Researcher: The target is a GRAM domain-containing protein from a Thermoplasmata archaeon.

Target sequence: MDEFVLWEGKANLKMGIVKIAGELTITNKKLSFKSLSKEIEIKMRDIIRVEIVKKIIKRIKIETANQQYLFFVPRPENVFSLIKNFAGKKEGL

Starting minibinder: EEELEEILSLDDNEGLTVEEVADLIKKLKKADLDEDPDIVMKVFRKIAKLIRGLFAGVSTSEARSEMAKSGVSPSDFDDLEDWLDDDDDDFENQ

The predicted pose of the binder on its target:
């Protein structure tokens, strides 16, 4: 199946102490985050868990075998649903 | 929103009370779903800096307790605490 873009927009990424502002592109195959200094790719197949974290600012937690990613995006429930539909480990809808 | 931009104009040493900072947190929570994430994160970091200034020389435990008295839950305070360190260099730095 060909790759196509599901969502694209501004995002802030947190990985441990690293905090990066950039642009997130979500396709049926991956999340691609690009900033001035970094490019980060997370394959949908590698996602073990996706969840919405509801603190002061809602954020999407993406968990892989070796890293957790926090994405701060507008309207995070919509973005969460897109990712959950394609993540390698799907929980009941 | 214009309210979030007004918060960004505050001096880091604005001298706000604990209650006033708690009200800023409530404004941010209300706005976070519909706003530009860059602005939302800038306001979040600004509030964290205001808290750092407000509780300079006070333990994290004491600061958490004082904010709780003004209606900021320990979970919300801990969220801000993760961002209290001086890490502007971690945001999109060369």

Modeller: All structures and outcomes here come from computation, and no binding has been measured.

Researcher: What does the first step, L33S with P37L in the binder, do?

Modeller: Predicted affinity increases, and the pair enters the working design. In helix 3, proline touched target K10 and P74; leucine also reaches A11, F72 and V73, plausibly filling that largely nonpolar patch better. Serine 33 gives up packing on target K58 and P76 but keeps the backbone hydrogen bond to R75. Neither substitution is tested alone.

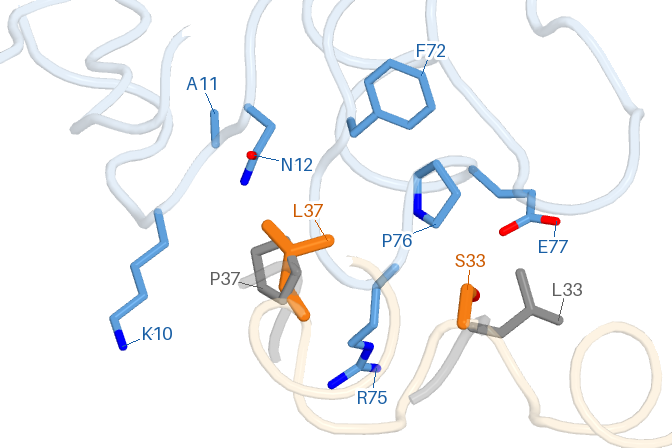
P37L and L33S near target K10, F72 and R75, with old side chains gray, new ones orange and target residues blue. In every panel, a dashed line is a polar contact in that particular model; the text goes by what most predictions agree on, which may be fewer bonds.

Researcher: And L37W, E92R and Q94K?

Modeller: Computed binding goes down, so they are dropped. Tryptophan 37 misses target A11, and binder V40 loses target I57, suggesting the ring fits less well. Neither new positive charge in the binder's tail finds a steady partner.

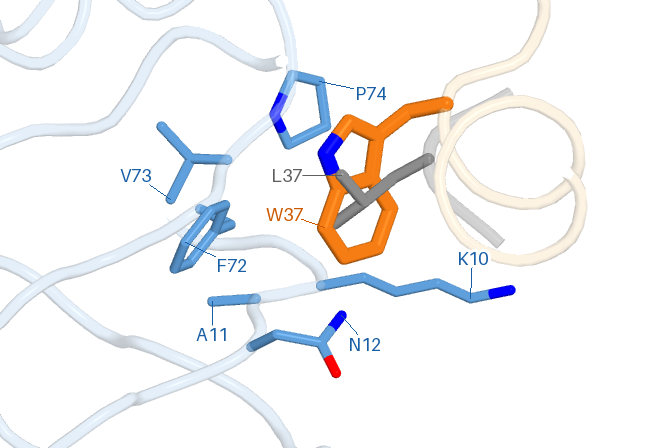
L37W beside target K10, A11, F72 and P74.

Researcher: What about W83Y with F91W?

Modeller: Predicted affinity is essentially unchanged, and neither is kept. In helix 5, tyrosine still lies against target K14 and K19 but loses F72 and a backbone hydrogen bond. Tryptophan 91 settles on target N12 and K19, perhaps compensating.

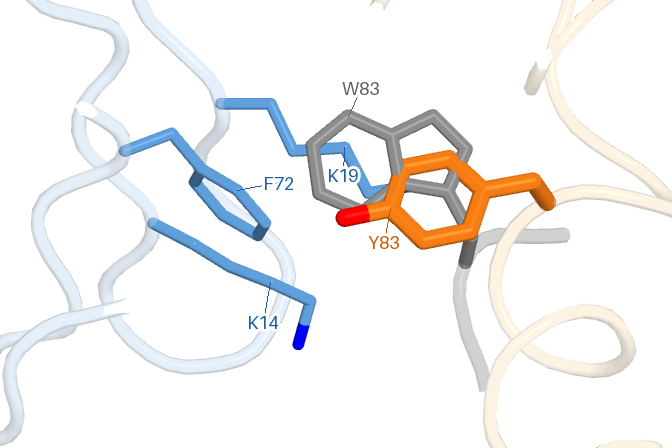
W83Y with target K14, K19 and F72.

Researcher: Suppose F91W comes with S75D instead?

Modeller: The prediction is about level, so the working design stays. Position 75 only grazes target K55 with either side chain. Tryptophan 91 rests on target K19 and I20, where phenylalanine merely brushed V18, but that brings no net gain.

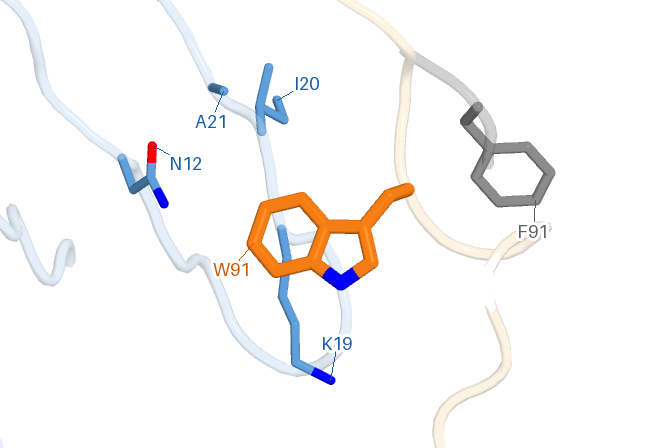
F91W near target K19 and I20, with the old binder superimposed on the new pose.

Researcher: How do D34N, M41R and E92D fare?

Modeller: They come out far behind in the prediction and are discarded. No reliable bound arrangement emerges. Binder D34 and E92 hardly touched the target, whereas M41 lay on target F72. I suspect arginine, which brings positive charge to a hydrophobic spot on a lysine-rich face.

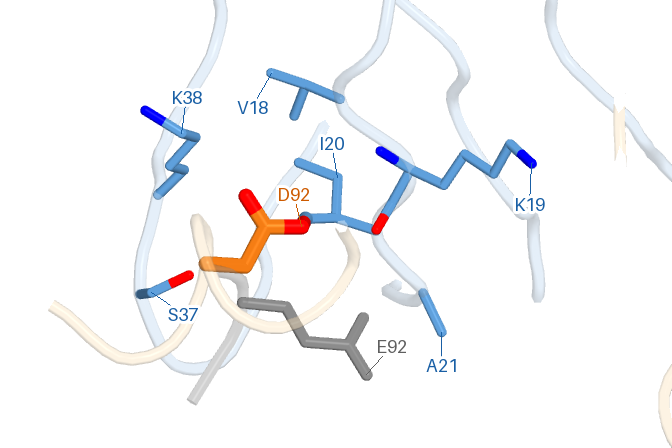
E92D near target I20, A21 and S37.

Researcher: What happens with S33D, S75D and W83Y?

Modeller: Computed binding goes up, and all three are carried forward. Aspartate 33, in helix 2, keeps the backbone bond to target R75, adds a salt bridge to K58 and touches P76. Position 75 stays peripheral, and tyrosine 83 again loses target F72. Those two substitutions appeared in neutral steps, so the salt bridge is a plausible cause, though it is not isolated.

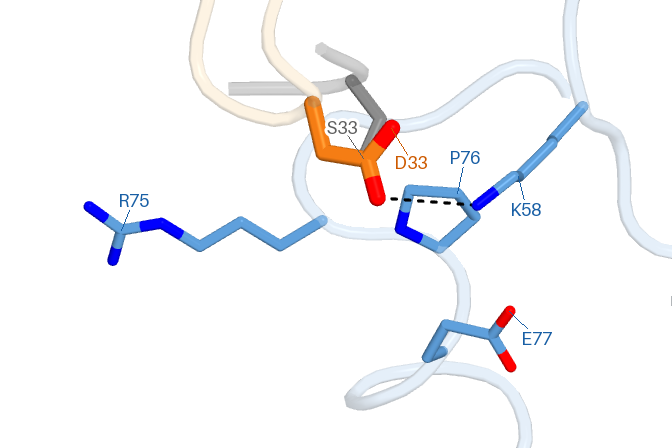
S33D among target K58, R75, P76 and E77.

Researcher: And D34Q, L37F and L80W?

Modeller: Predicted affinity decreases, so we leave them out. Phenylalanine 37 touches the same target residues as leucine, and position 80 stays on target I56. However, glutamine 34 loses target R75, binder D33 loses its bond there, and binder I25 leaves target I56. The larger rings may be displacing helix 2.

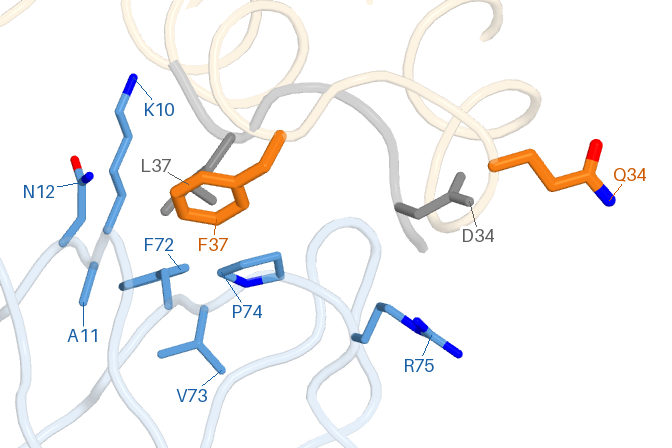
L37F and D34Q with target K10, F72, P74 and R75.

Researcher: What do M41I, D75V and D79M give?

Modeller: Computed binding goes down sharply, with no dependable placement of the binder, and they are set aside. Binder D79 had a salt bridge to target R59 and a hydrogen bond to the I56 backbone, which methionine's side chain cannot reproduce. Branched isoleucine may also sit poorly on target F72.

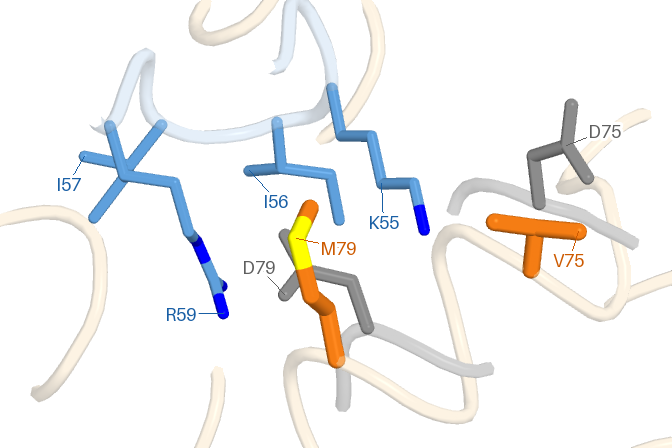
D79M and D75V near target K55, I56 and R59.

Researcher: How about V40I, D82E and D88N?

Modeller: Predicted affinity holds about steady, and none is adopted. Isoleucine 40 covers target I57 as valine did. Glutamate 82 loses the salt bridge to target K14, and asparagine 88 only skims I17 and K19. Binder Y83 picks up target F72, possibly offsetting the loss.

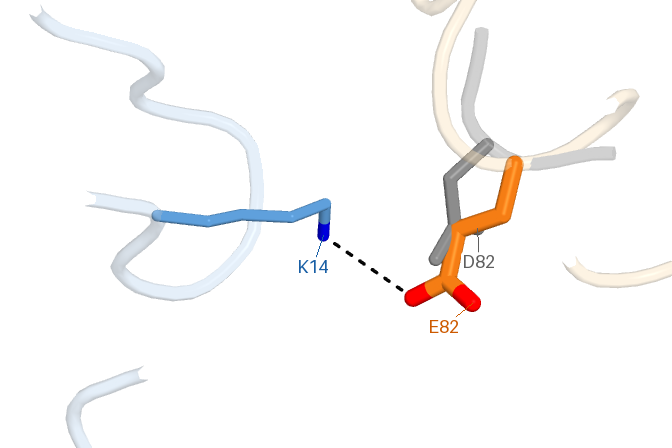
D82E beside target K14.

Researcher: What of L37V, M41W and D76M?

Modeller: That variant comes out far behind in the prediction and is dropped. Shorter valine 37 no longer reaches target K10 or A11. Tryptophan 41 adds target I57, and position 76 stays on I56, but binder D33 loses its hold on target R75 and P76. Moving bulk along helix 3 may upset the fit.

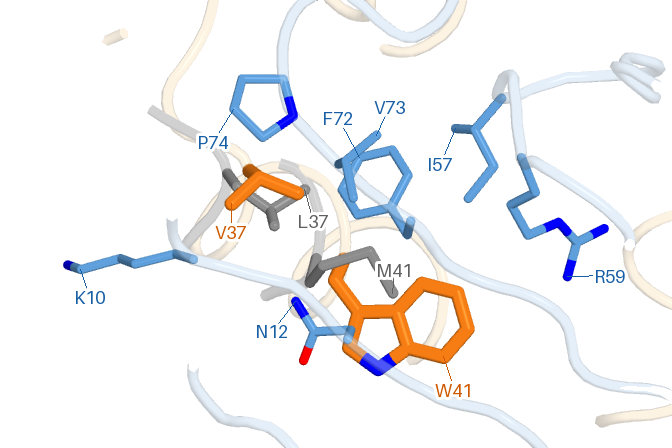
L37V and M41W with target K10, N12, I57 and F72.

Researcher: And D79F, L80N and D82P?

Modeller: Predicted affinity decreases steeply, leaving no trustworthy complex, so the working design stands. The aspartates that paired with target R59 and K14 are gone, and a polar side chain replaces the leucine against target I56. Proline could also distort helix 5.

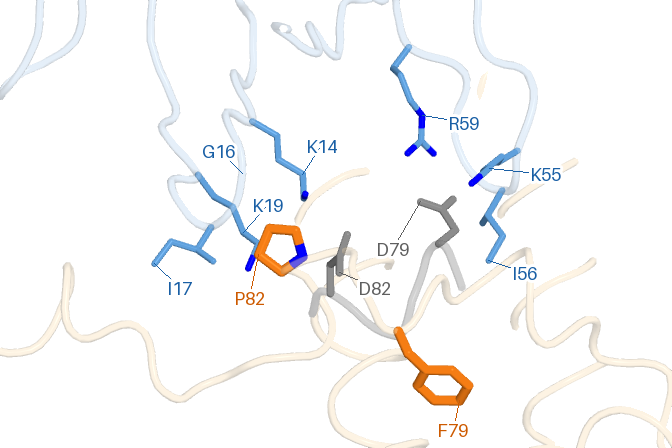
D79F and D82P near target K14, I56 and R59, with the variant superimposed on the earlier design's pose.

Researcher: What does M41Q with F91L do?

Modeller: Computed binding goes down heavily, again without a credible docked structure, and both are discarded. Methionine 41 lay against target N12 and F72, and phenylalanine 91 against K19 and I20. Glutamine is about as long as methionine but polar, so it probably suits F72 less well, though the smaller leucine could contribute.

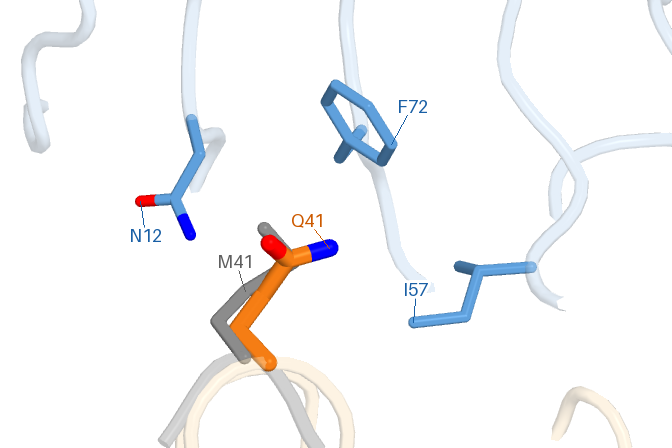
M41Q with target N12, I57 and F72.

Researcher: How do D32Q and E92W turn out?

Modeller: They come out ahead in the prediction and join the working design. Aspartate 32 had no lasting contact; glutamine lies against target K58 and hydrogen-bonds to the backbone of I56 and K58. Its amide is longer and can donate hydrogen bonds, which may explain the gain. Tryptophan 92 finds no steady partner, although neighboring F91 gains target N12.

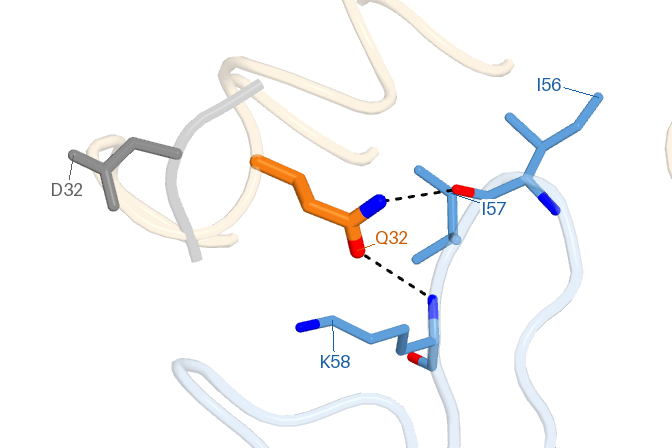
D32Q beside target I56, I57 and K58.

Researcher: And K29L with L80M?

Modeller: Predicted affinity decreases greatly, so neither stays. Both positions still touch target I56. Binder Q32 loses its packing on target K58 and binder D33 its bond to R75, but these contacts hardly explain so large a drop.

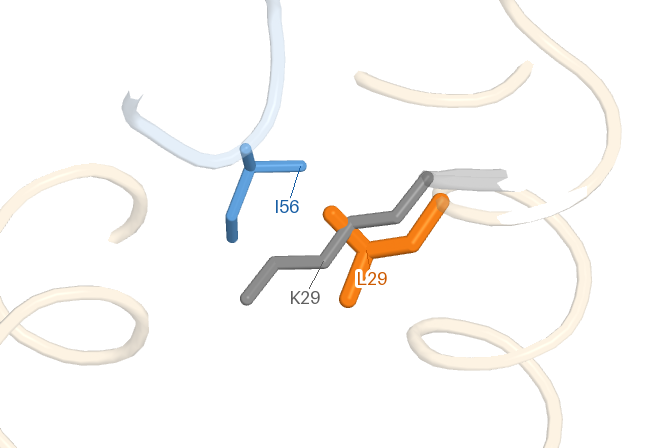
K29L next to target I56.

Researcher: What about L28P, D79S and D90N?

Modeller: Computed binding goes down a long way, and they are dropped. Proline 28 keeps target I57 but loses I56, and may bend helix 2, since binder Q32 shifts toward target V73 and R75. Serine 79 loses the target R59 salt bridge and the I56 backbone bond. Position 90 had little contact to lose.

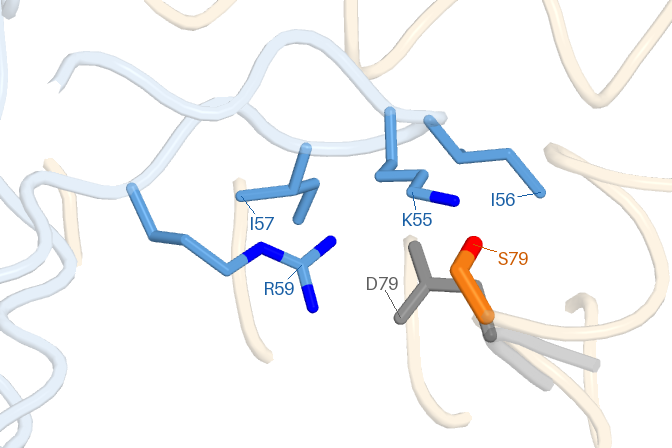
D79S with target K55, I56, I57 and R59.

Researcher: What comes of E20Q, D82E and F91W?

Modeller: Predicted affinity increases, and all three are kept. Glutamate 82 forms a salt bridge with target K14, where aspartate by now only brushed K19. Tryptophan 91 gives up phenylalanine's contacts, while binder W92 moves onto target N12 and L13. Position 20 has no steady contact either way. D82E and F91W each appeared in neutral steps, so any benefit may depend on the surrounding sequence.

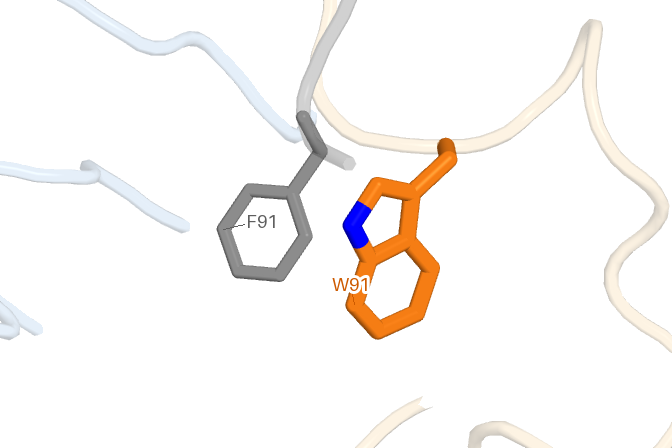
F91W, with the old binder superimposed on the new pose and no target residue close enough to draw.

Researcher: And V40Q with I51F?

Modeller: The pair comes out behind in the prediction and is not kept. Polar glutamine 40 scarcely meets target I57, which valine covered, and binder D33 loses its salt bridge to target K58. Weaker hydrophobic packing is a likely reason, though position 51, away from the interface, could affect the fold.

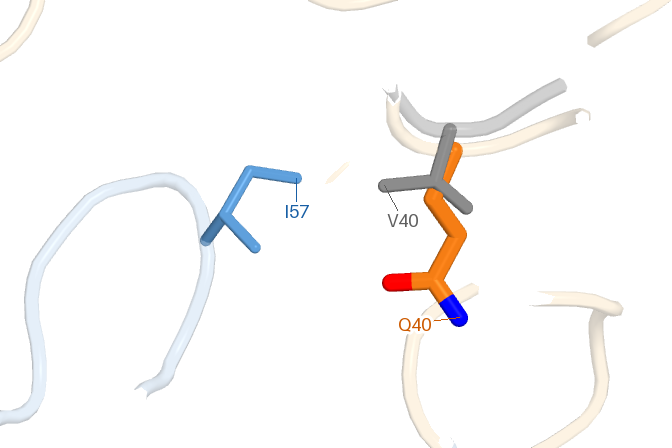
V40Q beside target I57.

Researcher: Which design is best overall?

Modeller: The working design carrying E20Q, D32Q, L33D, P37L, S75D, D82E, W83Y, F91W and E92W. It comes out far ahead of the start in the prediction, with a confidently modelled interface.

Final sequence: EEELEEILSLDDNEGLTVEQVADLIKKLKKAQDDEDLDIVMKVFRKIAKLIRGLFAGVSTSEARSEMAKSGVSPDDFDDLEEYLDDDDDDWWNQ

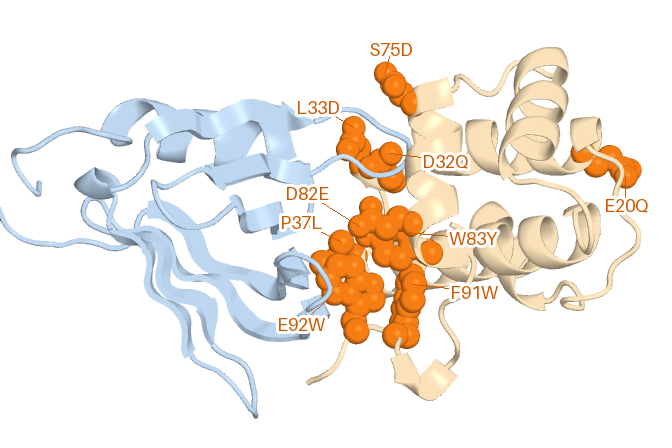
The final complex, with the target pale blue, the binder pale orange and side chains that differ from the start as orange spheres.

Researcher: What does this target want from a binder?

Modeller: The predictions favor a hydrophobic cradle for target I56 and I57, built from binder I25, L28, V40, F44 and L80, with K29 alongside. They also favor leucine at 37 and flexible, nonpolar methionine at 41 against target F72.

Around that core, acidic side chains meet the target's positive charges: binder D33, D79, E82 and D86 pair with target K58, R59, K14 and K19, respectively. Binder Q32, D76 and D79 hydrogen-bond to the target backbone around I56. In the tail, aromatic W92 lies among target N12, L13, I20 and F72, while binder N93 and Q94 add backbone bonds.

The predictions argue against prolines in helices 2 and 5, polar residues at 40, 41 or 80, larger or smaller residues at 37, and losing the aspartate at 79. Every step changes several residues together, so these preferences for individual positions remain inferences.